Student: The target is a DUF2225 domain-containing protein, with this sequence: MDNKGGIIVTELNELLYDKKLECPVCNEEFATKKVRISRLKLIKRDEDLLSYYEGENPLIYNVFLCPNCGYAATESRFDSVSARDKKILLEEVASKWSKRSYGGERSIDDAIVVYKLAFYIGQVLDYDKVELGTLAHSIAWLYRIKGDQEEIRFLSITKDLYEYSYYNESLVNAKGAKRDEIKLAYLLGEINRRLGNKEEAFKWFNGVISNPDIKSSPMLEKMVREQWRLTRNE

The starting minibinder is: LSEEQKRAVAFFERRKAKIEKRLEELKATGVPAVNEAALQVEALLKEVGDAEKNIELLDSYSETLMFASDLLDEMESEVEEMKQ

A model of the two together, with the target as the first chain:
């Protein structure tokens, strides 16, 4: 209790700042919160690579959403809208959107909604399955942070999308960038372990350990051998 | 290079050039608070190689540019706040 002539100071969340954006679909300006990466303090990282930070987690804010037209995508993809994609978004997304902002501070539930919109948009725009998989994986991570059983459903979706990509999508994407196939196989092992699919986890981990290219990734080699041993002892 | 690859490299180069311009504008403010971040951005830009010659690394280089952009975003926000 303030018992006096105390000064009431409005507290600012010093870990967040506003990023100003122009939507590539509707050209409207908006702002969205981001975490100050210079002030991040990593607490731990899970075996499927979810990072935990003191205070705020950048995961919550990594999807941008335009409040005017409903276009939602990760920061890395937000600017990458072709003329074809813009037409599809105007017809299938903007036409159905009721103006709503997620540009302020987000709860875990707000982040889940925004990532699900980004996933839906990825389906509409026919993203590669590995990219849809990374969105599903992020949704699973948000449910894990929340302690919600829906994590298991989204890990299963992630597994199916990553597995499809491993067998059916090119190592080199349309932009020419090479996909890290060994990392994808490792994640399939760890996701299967978390889903209780012990024998499938072993299959993936053994494939990673046996791949000659693992020697180029000493950190990943260490990780896969640790998770293999863990799976054996469970 | 395919037409898709040429567009990706051109987009990447435009993004990189914008980051370089933003860095120079921040340094020109003379605000001491941006100095550490500016050094970090310069180091990150040195990690980025020739995108056309290393097209298989394009996603990795783009991730480095995003980290640099995030540092610049923070510093630009701080400088703007000082003007208010």
């Amino acid at each position: 209790m303030d018992n006096k002539g105390g000064i009431i100071v409005t507290e600012l969340n010093e870990l967040l700042y506003d990023k100003k954006l122009e939507c590539p679909v509707c050209n409207e300006e908006f702002a969205t919160k981001k975490v100050r990466i210079s002030r991040l303090k990593l607490i731990k990282r899970d075996e499927d690579l979810l990072s935990y930070y003191e205070g705020e987690n950048p995961l919550i804010y990594n999807v941008f959403l335009c409040p005017n037209c409903g276009y939602a995508a990760t920061e890395s993809r937000f600017d990458s809208v072709s003329a074809r994609d813009k037409k599809i978004l105007l017809e299938e997304v903007a036409s159905k959107w009721s103006k709503r902002s997620y540009g302020g501070e987000r709860s875990i539930d707000d982040a889940i909604v925004v990532y699900k919109l980004a996933f839906y948009i990825g389906q509409v725009l026919d993203y590669d399955k590995v990219e849809l998989g990374t969105l599903a994986h992020s949704i699973a991570w948000l449910y894990r942070i929340k302690g919600d059983q829906e994590e298991i459903r989204f890990l299963s979706i992630t597994k199916d999308l990553y597995e499809y990509s491993y067998y059916n999508e090119s190592l080199v994407n349309a932009k020419g960038a090479k996909r890290d196939e060994i990392k994808l196989a490792y994640l399939l092992g760890e996701i299967n372990r978390r889903l209780g699919n012990k024998e499938e986890a072993f299959k993936w981990f053994n494939g990673v350990i046996s791949n000659p290219d693992i020697k180029s990734s000493p950190m990943l080699e260490k990780m896969v051998r640790e998770q293999w041993r863990l799976t054996r002892n469970e | 290079l395919s037409e898709e690859q040429k567009r990706a490299v051109a987009f990447f180069e435009r993004r990189k050039a914008k980051i370089e311009k933003r860095l120079e504008e921040l340094k020109a403010t003379g605000v001491p608070a941006v100095n550490e971040a500016a050094l970090q951005v310069e180091a990150l830009l040195k990690e980025v190689g020739d995108a056309e010659k290393n097209i298989e690394l394009l996603d990795s280089y783009s991730e480095t540019l995003m980290f640099a952009s995030d540092l610049l975003d923070e510093m630009e926000s701080e400088v703007e706040e000082m003007k208010q």

Tutor: All structures and binding outcomes here are computed predictions, with no measurements behind them.

Student: How does the first candidate, binder edit S77H, fare?

Tutor: It is a better predicted binder and becomes the template, the design that new candidates are built on and compared with. On binder helix 3, both serine and histidine rest against target Y17, but the ring may offer it more surface. The pose also shifts: binder E74 gains a backbone hydrogen bond to Y17, while helix 1 loses contact with target A174, K175 and G176.

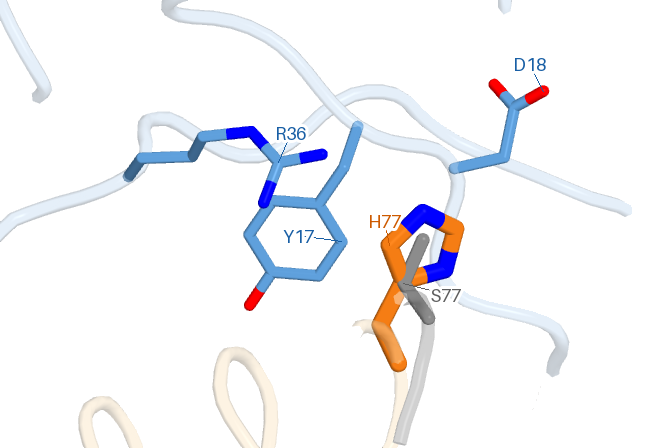
S77H is shown with target Y17, D18 and R36, with the old side chain gray, the new one orange and target residues blue. Each close-up shows one of several predicted models, with close polar atoms joined by dashes; the text goes by what most predictions agree on, which may be fewer bonds.

Student: What about D73L?

Tutor: It is predicted to be very harmful, so the template stays. D73, on helix 3, forms salt bridges with target K19 and K34, despite the nearby negative charge of target E75. Leucine cannot pair with lysines, which probably explains the loss, though this candidate has no reliable pose to inspect.

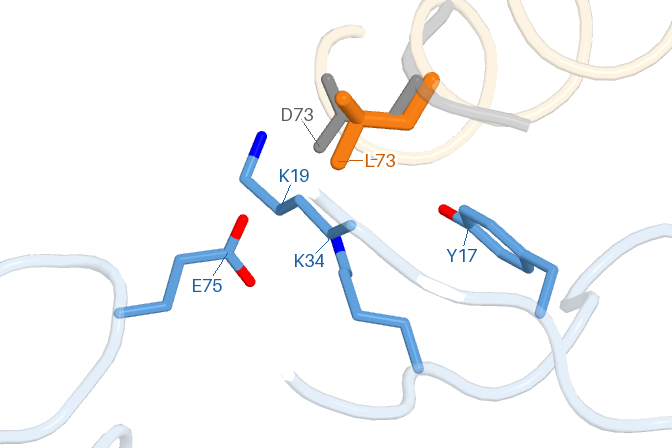
D73L is laid onto the earlier design's pose beside target Y17, K19, K34 and E75.

Student: And D59A?

Tutor: That is predicted to stabilize the complex and is carried forward. The helix 3 aspartate sits close to target D180, whereas alanine nestles against it, presumably relieving repulsion between the acids. In the shifted pose, binder R7 hydrogen-bonds to the backbone of target N173, and binder F11 meets target K175 and G176.

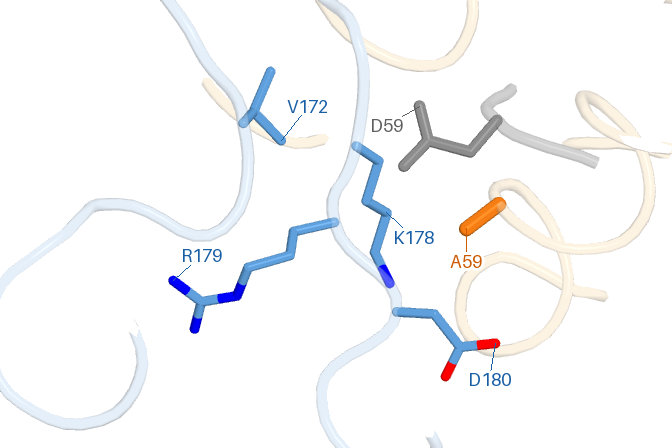
D59A is shown with target V172, K178, R179 and D180.

Student: What does I55P+L71F do?

Tutor: It gives a poorer predicted binder and is dropped. Both positions are on helix 3. I55 touches target K178 and makes a backbone hydrogen bond to it, while proline, which lacks an amide hydrogen, holds no lasting contact. F71 lies against target I37 and S38 just as leucine does. Proline is the likelier cause, but the edits are not separated.

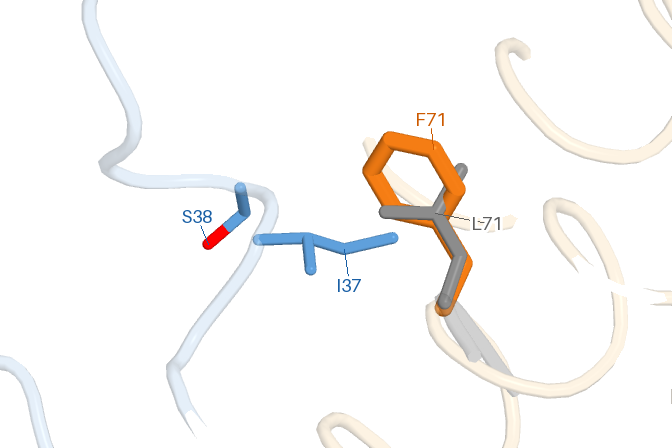
L71F is shown with target I37 and S38.

Student: How about F11K+A59D?

Tutor: The pair is predicted to destabilize the complex greatly, and neither edit is kept. F11, on helix 1, covers target loop residues K175, G176 and A177, whereas lysine only grazes target S80 in a shifted pose. D59 again puts an acid beside target D180. Lost packing and renewed repulsion may both contribute.

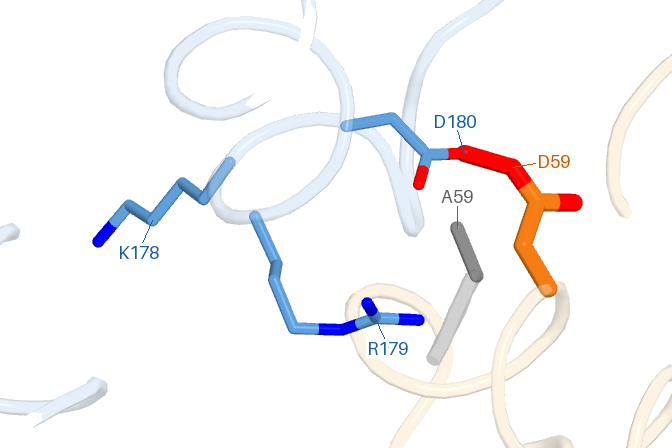
A59D is shown with target K178, R179 and D180.

Student: What happens with E56V?

Tutor: It is predicted to be harmless but brings no gain, so the template stands. The helix 3 glutamate hydrogen-bonds to target S216, and valine finds no steady partner. The bonds from binder E4 and R7 to the backbone of target V172 and N173 disappear too. These bonds seem dispensable, or else new packing elsewhere, such as binder M66 against target S76, compensates.

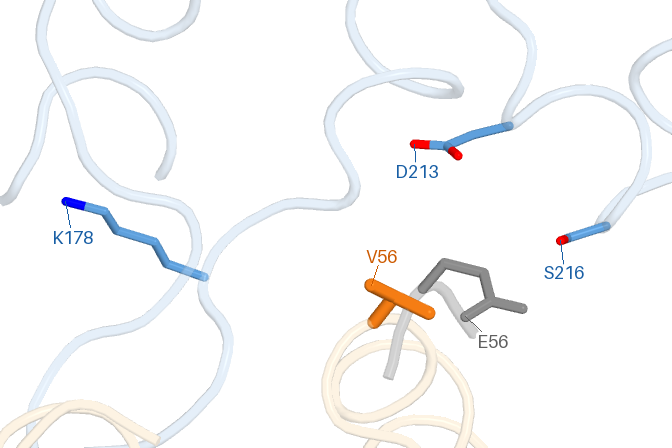
E56V is shown with target K178, D213 and S216.

Student: And L57S+E74S?

Tutor: This is a far poorer predicted binder and is set aside. E74, on helix 3, lies against target Y17 and R36 and hydrogen-bonds to Y17, the backbone of target I37 and S38, and the S38 side chain. The shorter serine keeps only R36 and S38. On the same helix, L57 loses its packing against target S216, with serine just brushing target D180. The thinner network at 74 is a plausible cause, though either edit could contribute.

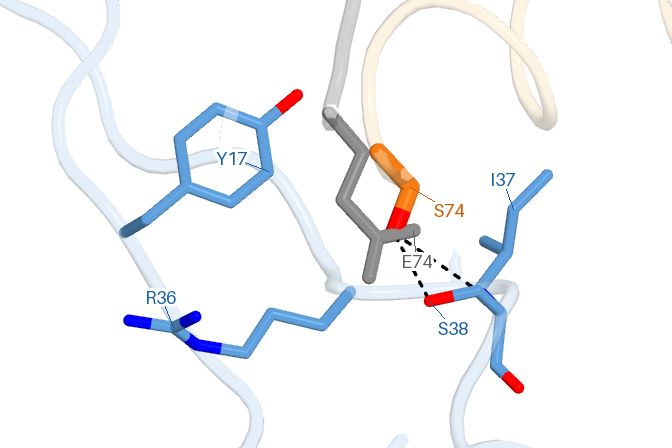
E74S is shown with target Y17, R36, I37 and S38.

Student: How does H77D compare?

Tutor: It is predicted to be very harmful, so histidine stays. H77 touches target Y17 and hydrogen-bonds to the backbone of target D18. Aspartate keeps Y17 and loses that bond, yet both it and binder E81 gain salt bridges with target R36, so the contacts do not readily explain so large a loss. Perhaps a ring suits Y17 better than a small charged group.

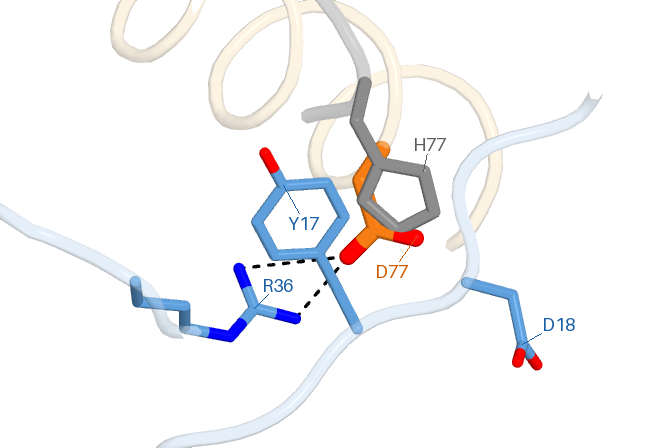
H77D is shown with target Y17, D18 and R36.

Student: What about E4A, on helix 1?

Tutor: That is predicted to destabilize the complex and is not kept. Glutamate leans on target V172 and hydrogen-bonds to its backbone, while alanine scarcely reaches target A174. The pose shifts, and binder R7, A8 and F11 each lose a contact with that loop, suggesting that position 4 helps seat the helix.

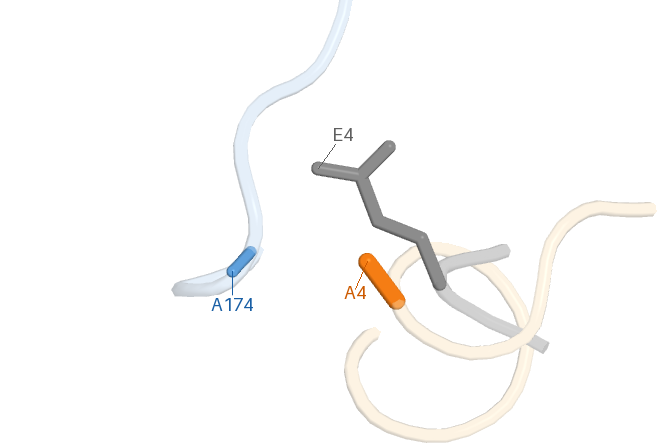
E4A is shown near target A174, with the old binder laid onto the new pose.

Student: And E4K at the same position?

Tutor: It is a far poorer predicted binder, and the template keeps E4. Lysine also gives up target V172, making only glancing contact with target D128 and S170. Its positive charge may be unwelcome near a target loop bearing K175 and K178, though no direct repulsion appears among the contacts.

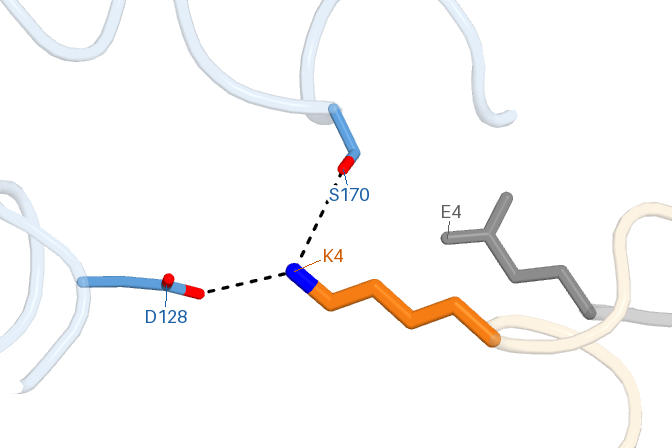
E4K is shown near target D128 and S170, with the old binder laid onto the new pose.

Student: What does L58D do?

Tutor: It is predicted to be harmful and is dropped. The helix 3 leucine rests against target K178. Aspartate instead sits near target D180, and binder I55 loses its backbone bond to K178. As at position 59, an acid close to D180 seems unfavorable.

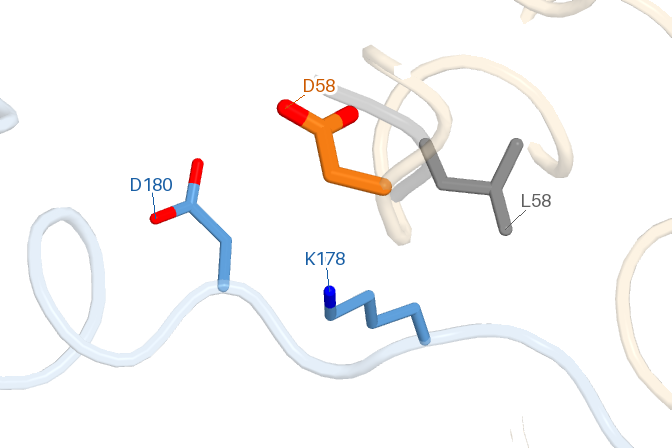
L58D is shown with target K178 and D180.

Student: How does Q5D+D70S fare?

Tutor: The pair is predicted to be helpful and joins the template. On helix 1, Q5 has no regular partner, whereas aspartate forms a salt bridge with target K178. On helix 3, serine keeps D70's contact with target I37, giving up a salt bridge with target K34 but removing a negative charge near target E75. The gain could come from the new bridge, reduced repulsion or both.

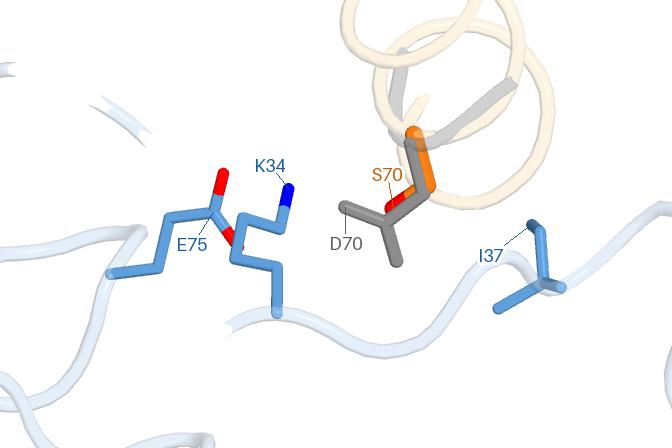
D70S is shown with target K34, I37 and E75.

Student: And A37I+M82A?

Tutor: This is a better predicted binder and becomes the template. Binder A37, on helix 2, makes no consistent target contact, but the larger isoleucine reaches target S38. Binder Q40 and E74 also settle against S38, and binder H77 gains a hydrogen bond to target R36. Position 82, on helix 3, has no steady contact either way. That points toward the isoleucine, although an indirect effect of M82A cannot be excluded.

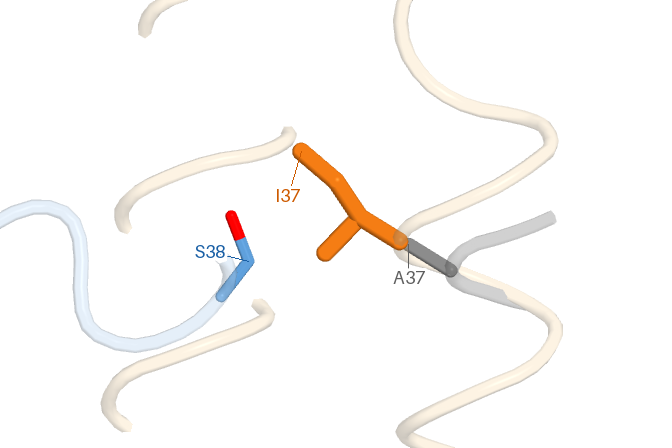
A37I is shown with target S38.

Student: What if the binder then takes I37M?

Tutor: Predicted binding is about the same, so isoleucine remains. Methionine also touches target S38, although binder Q40 and E74 no longer pack there. Either hydrophobic side chain seems able to span the gap.

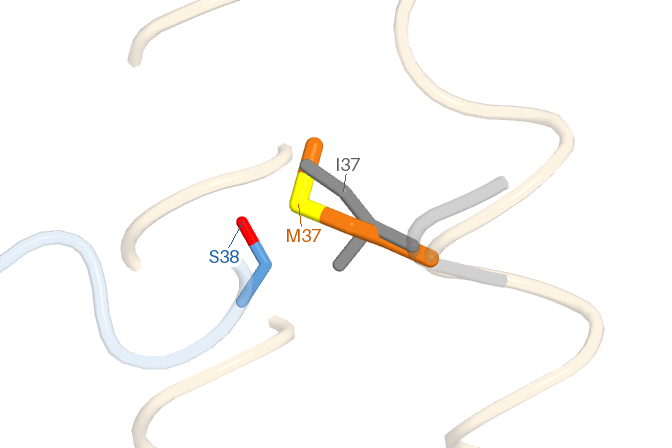
Binder edit I37M is shown with target S38.

Student: What about E4N?

Tutor: It is predicted to be harmless, leaving the template as it is. In this template E4 touches target V172 without a hydrogen bond, and asparagine does likewise. Alanine and lysine both lose V172 in the earlier template, so that contact may matter more than a negative charge.

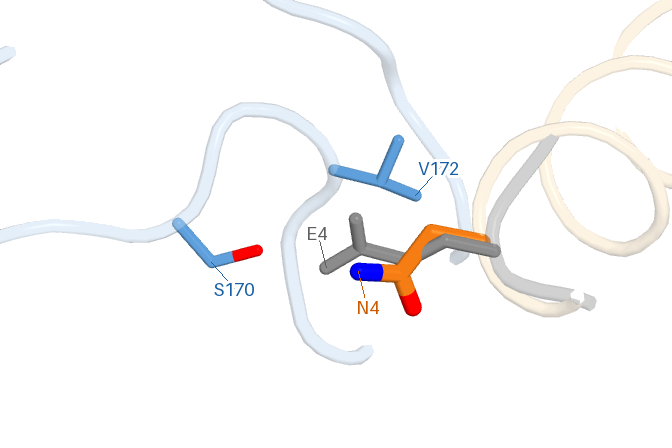
E4N is shown with target S170 and V172.

Student: How does S60R+E63D compare?

Tutor: It is neither a better nor a poorer predicted binder and is not adopted. On helix 3, S60 hardly touches target D180, while arginine hydrogen-bonds to target S217. D63 keeps E63's salt bridge with target K183 and is no longer close to D180. Both changes look favorable, so the contacts do not explain the lack of gain.

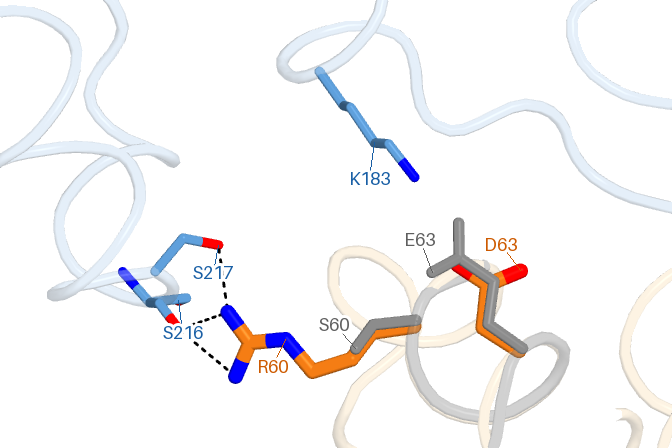
S60R+E63D is shown with target K183, S216 and S217.

Student: And I37S+E74F in the binder?

Tutor: Together they are predicted to destabilize the complex severely, and both are discarded. No trustworthy pose emerges, so only the old contacts can guide us. Serine probably cannot replace isoleucine against target S38, and phenylalanine's ring cannot make glutamate's hydrogen bonds to target I37 and S38. Each edit's share is unknown.

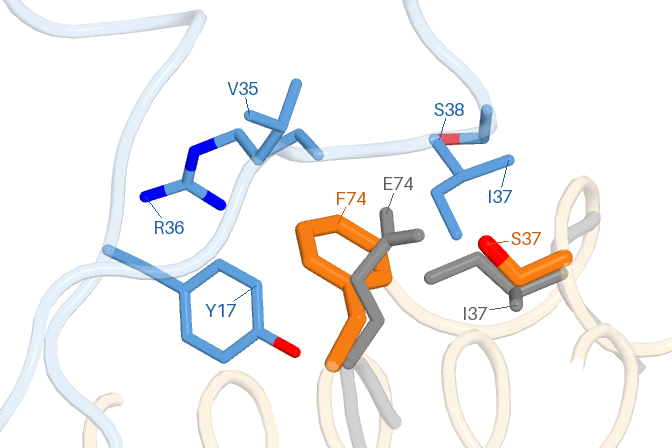
Binder edits I37S+E74F are shown with target Y17, V35, R36, I37 and S38.

Student: What does R7Y+H77W do?

Tutor: The pair is predicted to be harmless, with no advantage, so the template holds. On helix 1, tyrosine trades arginine's bond to the backbone of target N173 for one to that of A174, and lies along target A174, K175 and G176. Tryptophan keeps target Y17 and replaces histidine's hydrogen bond to target R36 with packing. Both sites seem to accept large rings, unless opposing effects cancel.

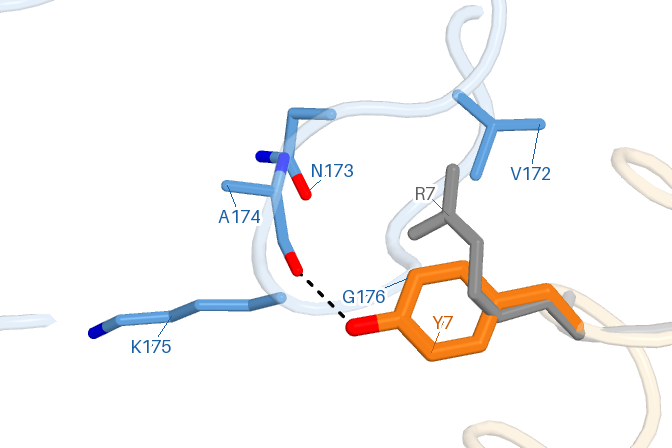
R7Y is shown with target V172, N173, A174, K175 and G176.

Student: Which design is best overall?

Tutor: The template carrying Q5D+A37I+D59A+D70S+S77H+M82A is a far better predicted binder than the start, with a confidently modelled interface. Its sequence is: LSEEDKRAVAFFERRKAKIEKRLEELKATGVPAVNEIALQVEALLKEVGDAEKNIELLASYSETLMFASSLLDEMEHEVEEAKQ

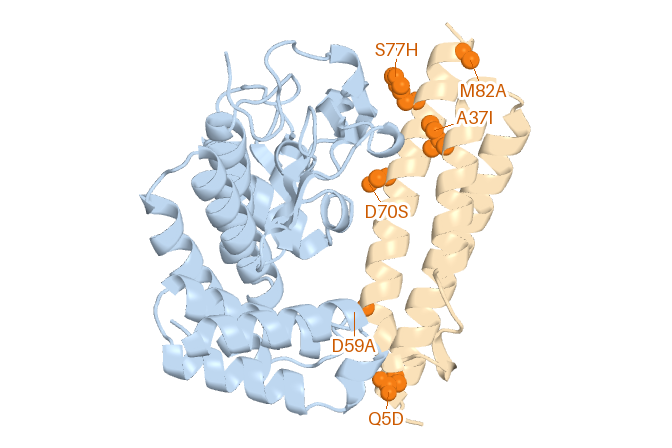
The whole final complex is shown with the target pale blue, the binder pale orange and side chains that differ from the start as orange spheres.

Student: So what does this target want from a binder?

Tutor: The predictions favor an interface carried by helix 3, with an acid at 73 pairing with target K19 and K34, and glutamate at 74 hydrogen-bonding to target I37 and S38, though 74 is only edited in pairs. They favor a ring at 77 against target Y17, and uncharged residues near target K178 and D180, such as leucine at 58 and alanine at 59.

On helix 1, they favor glutamate or asparagine at 4, touching target V172. Paired edits give less certain support to aspartate at 5 and phenylalanine at 11 along the same target loop, and elsewhere to isoleucine at 55, serine at 70 and a sizable hydrophobic residue at binder position 37 facing target S38.

In the binder, the predictions argue against acids at 58, 59 or 77, alanine or lysine at 4, and leucine at 73. More tentatively, they disfavor lysine at 11, proline at 55, and serine or phenylalanine at 74.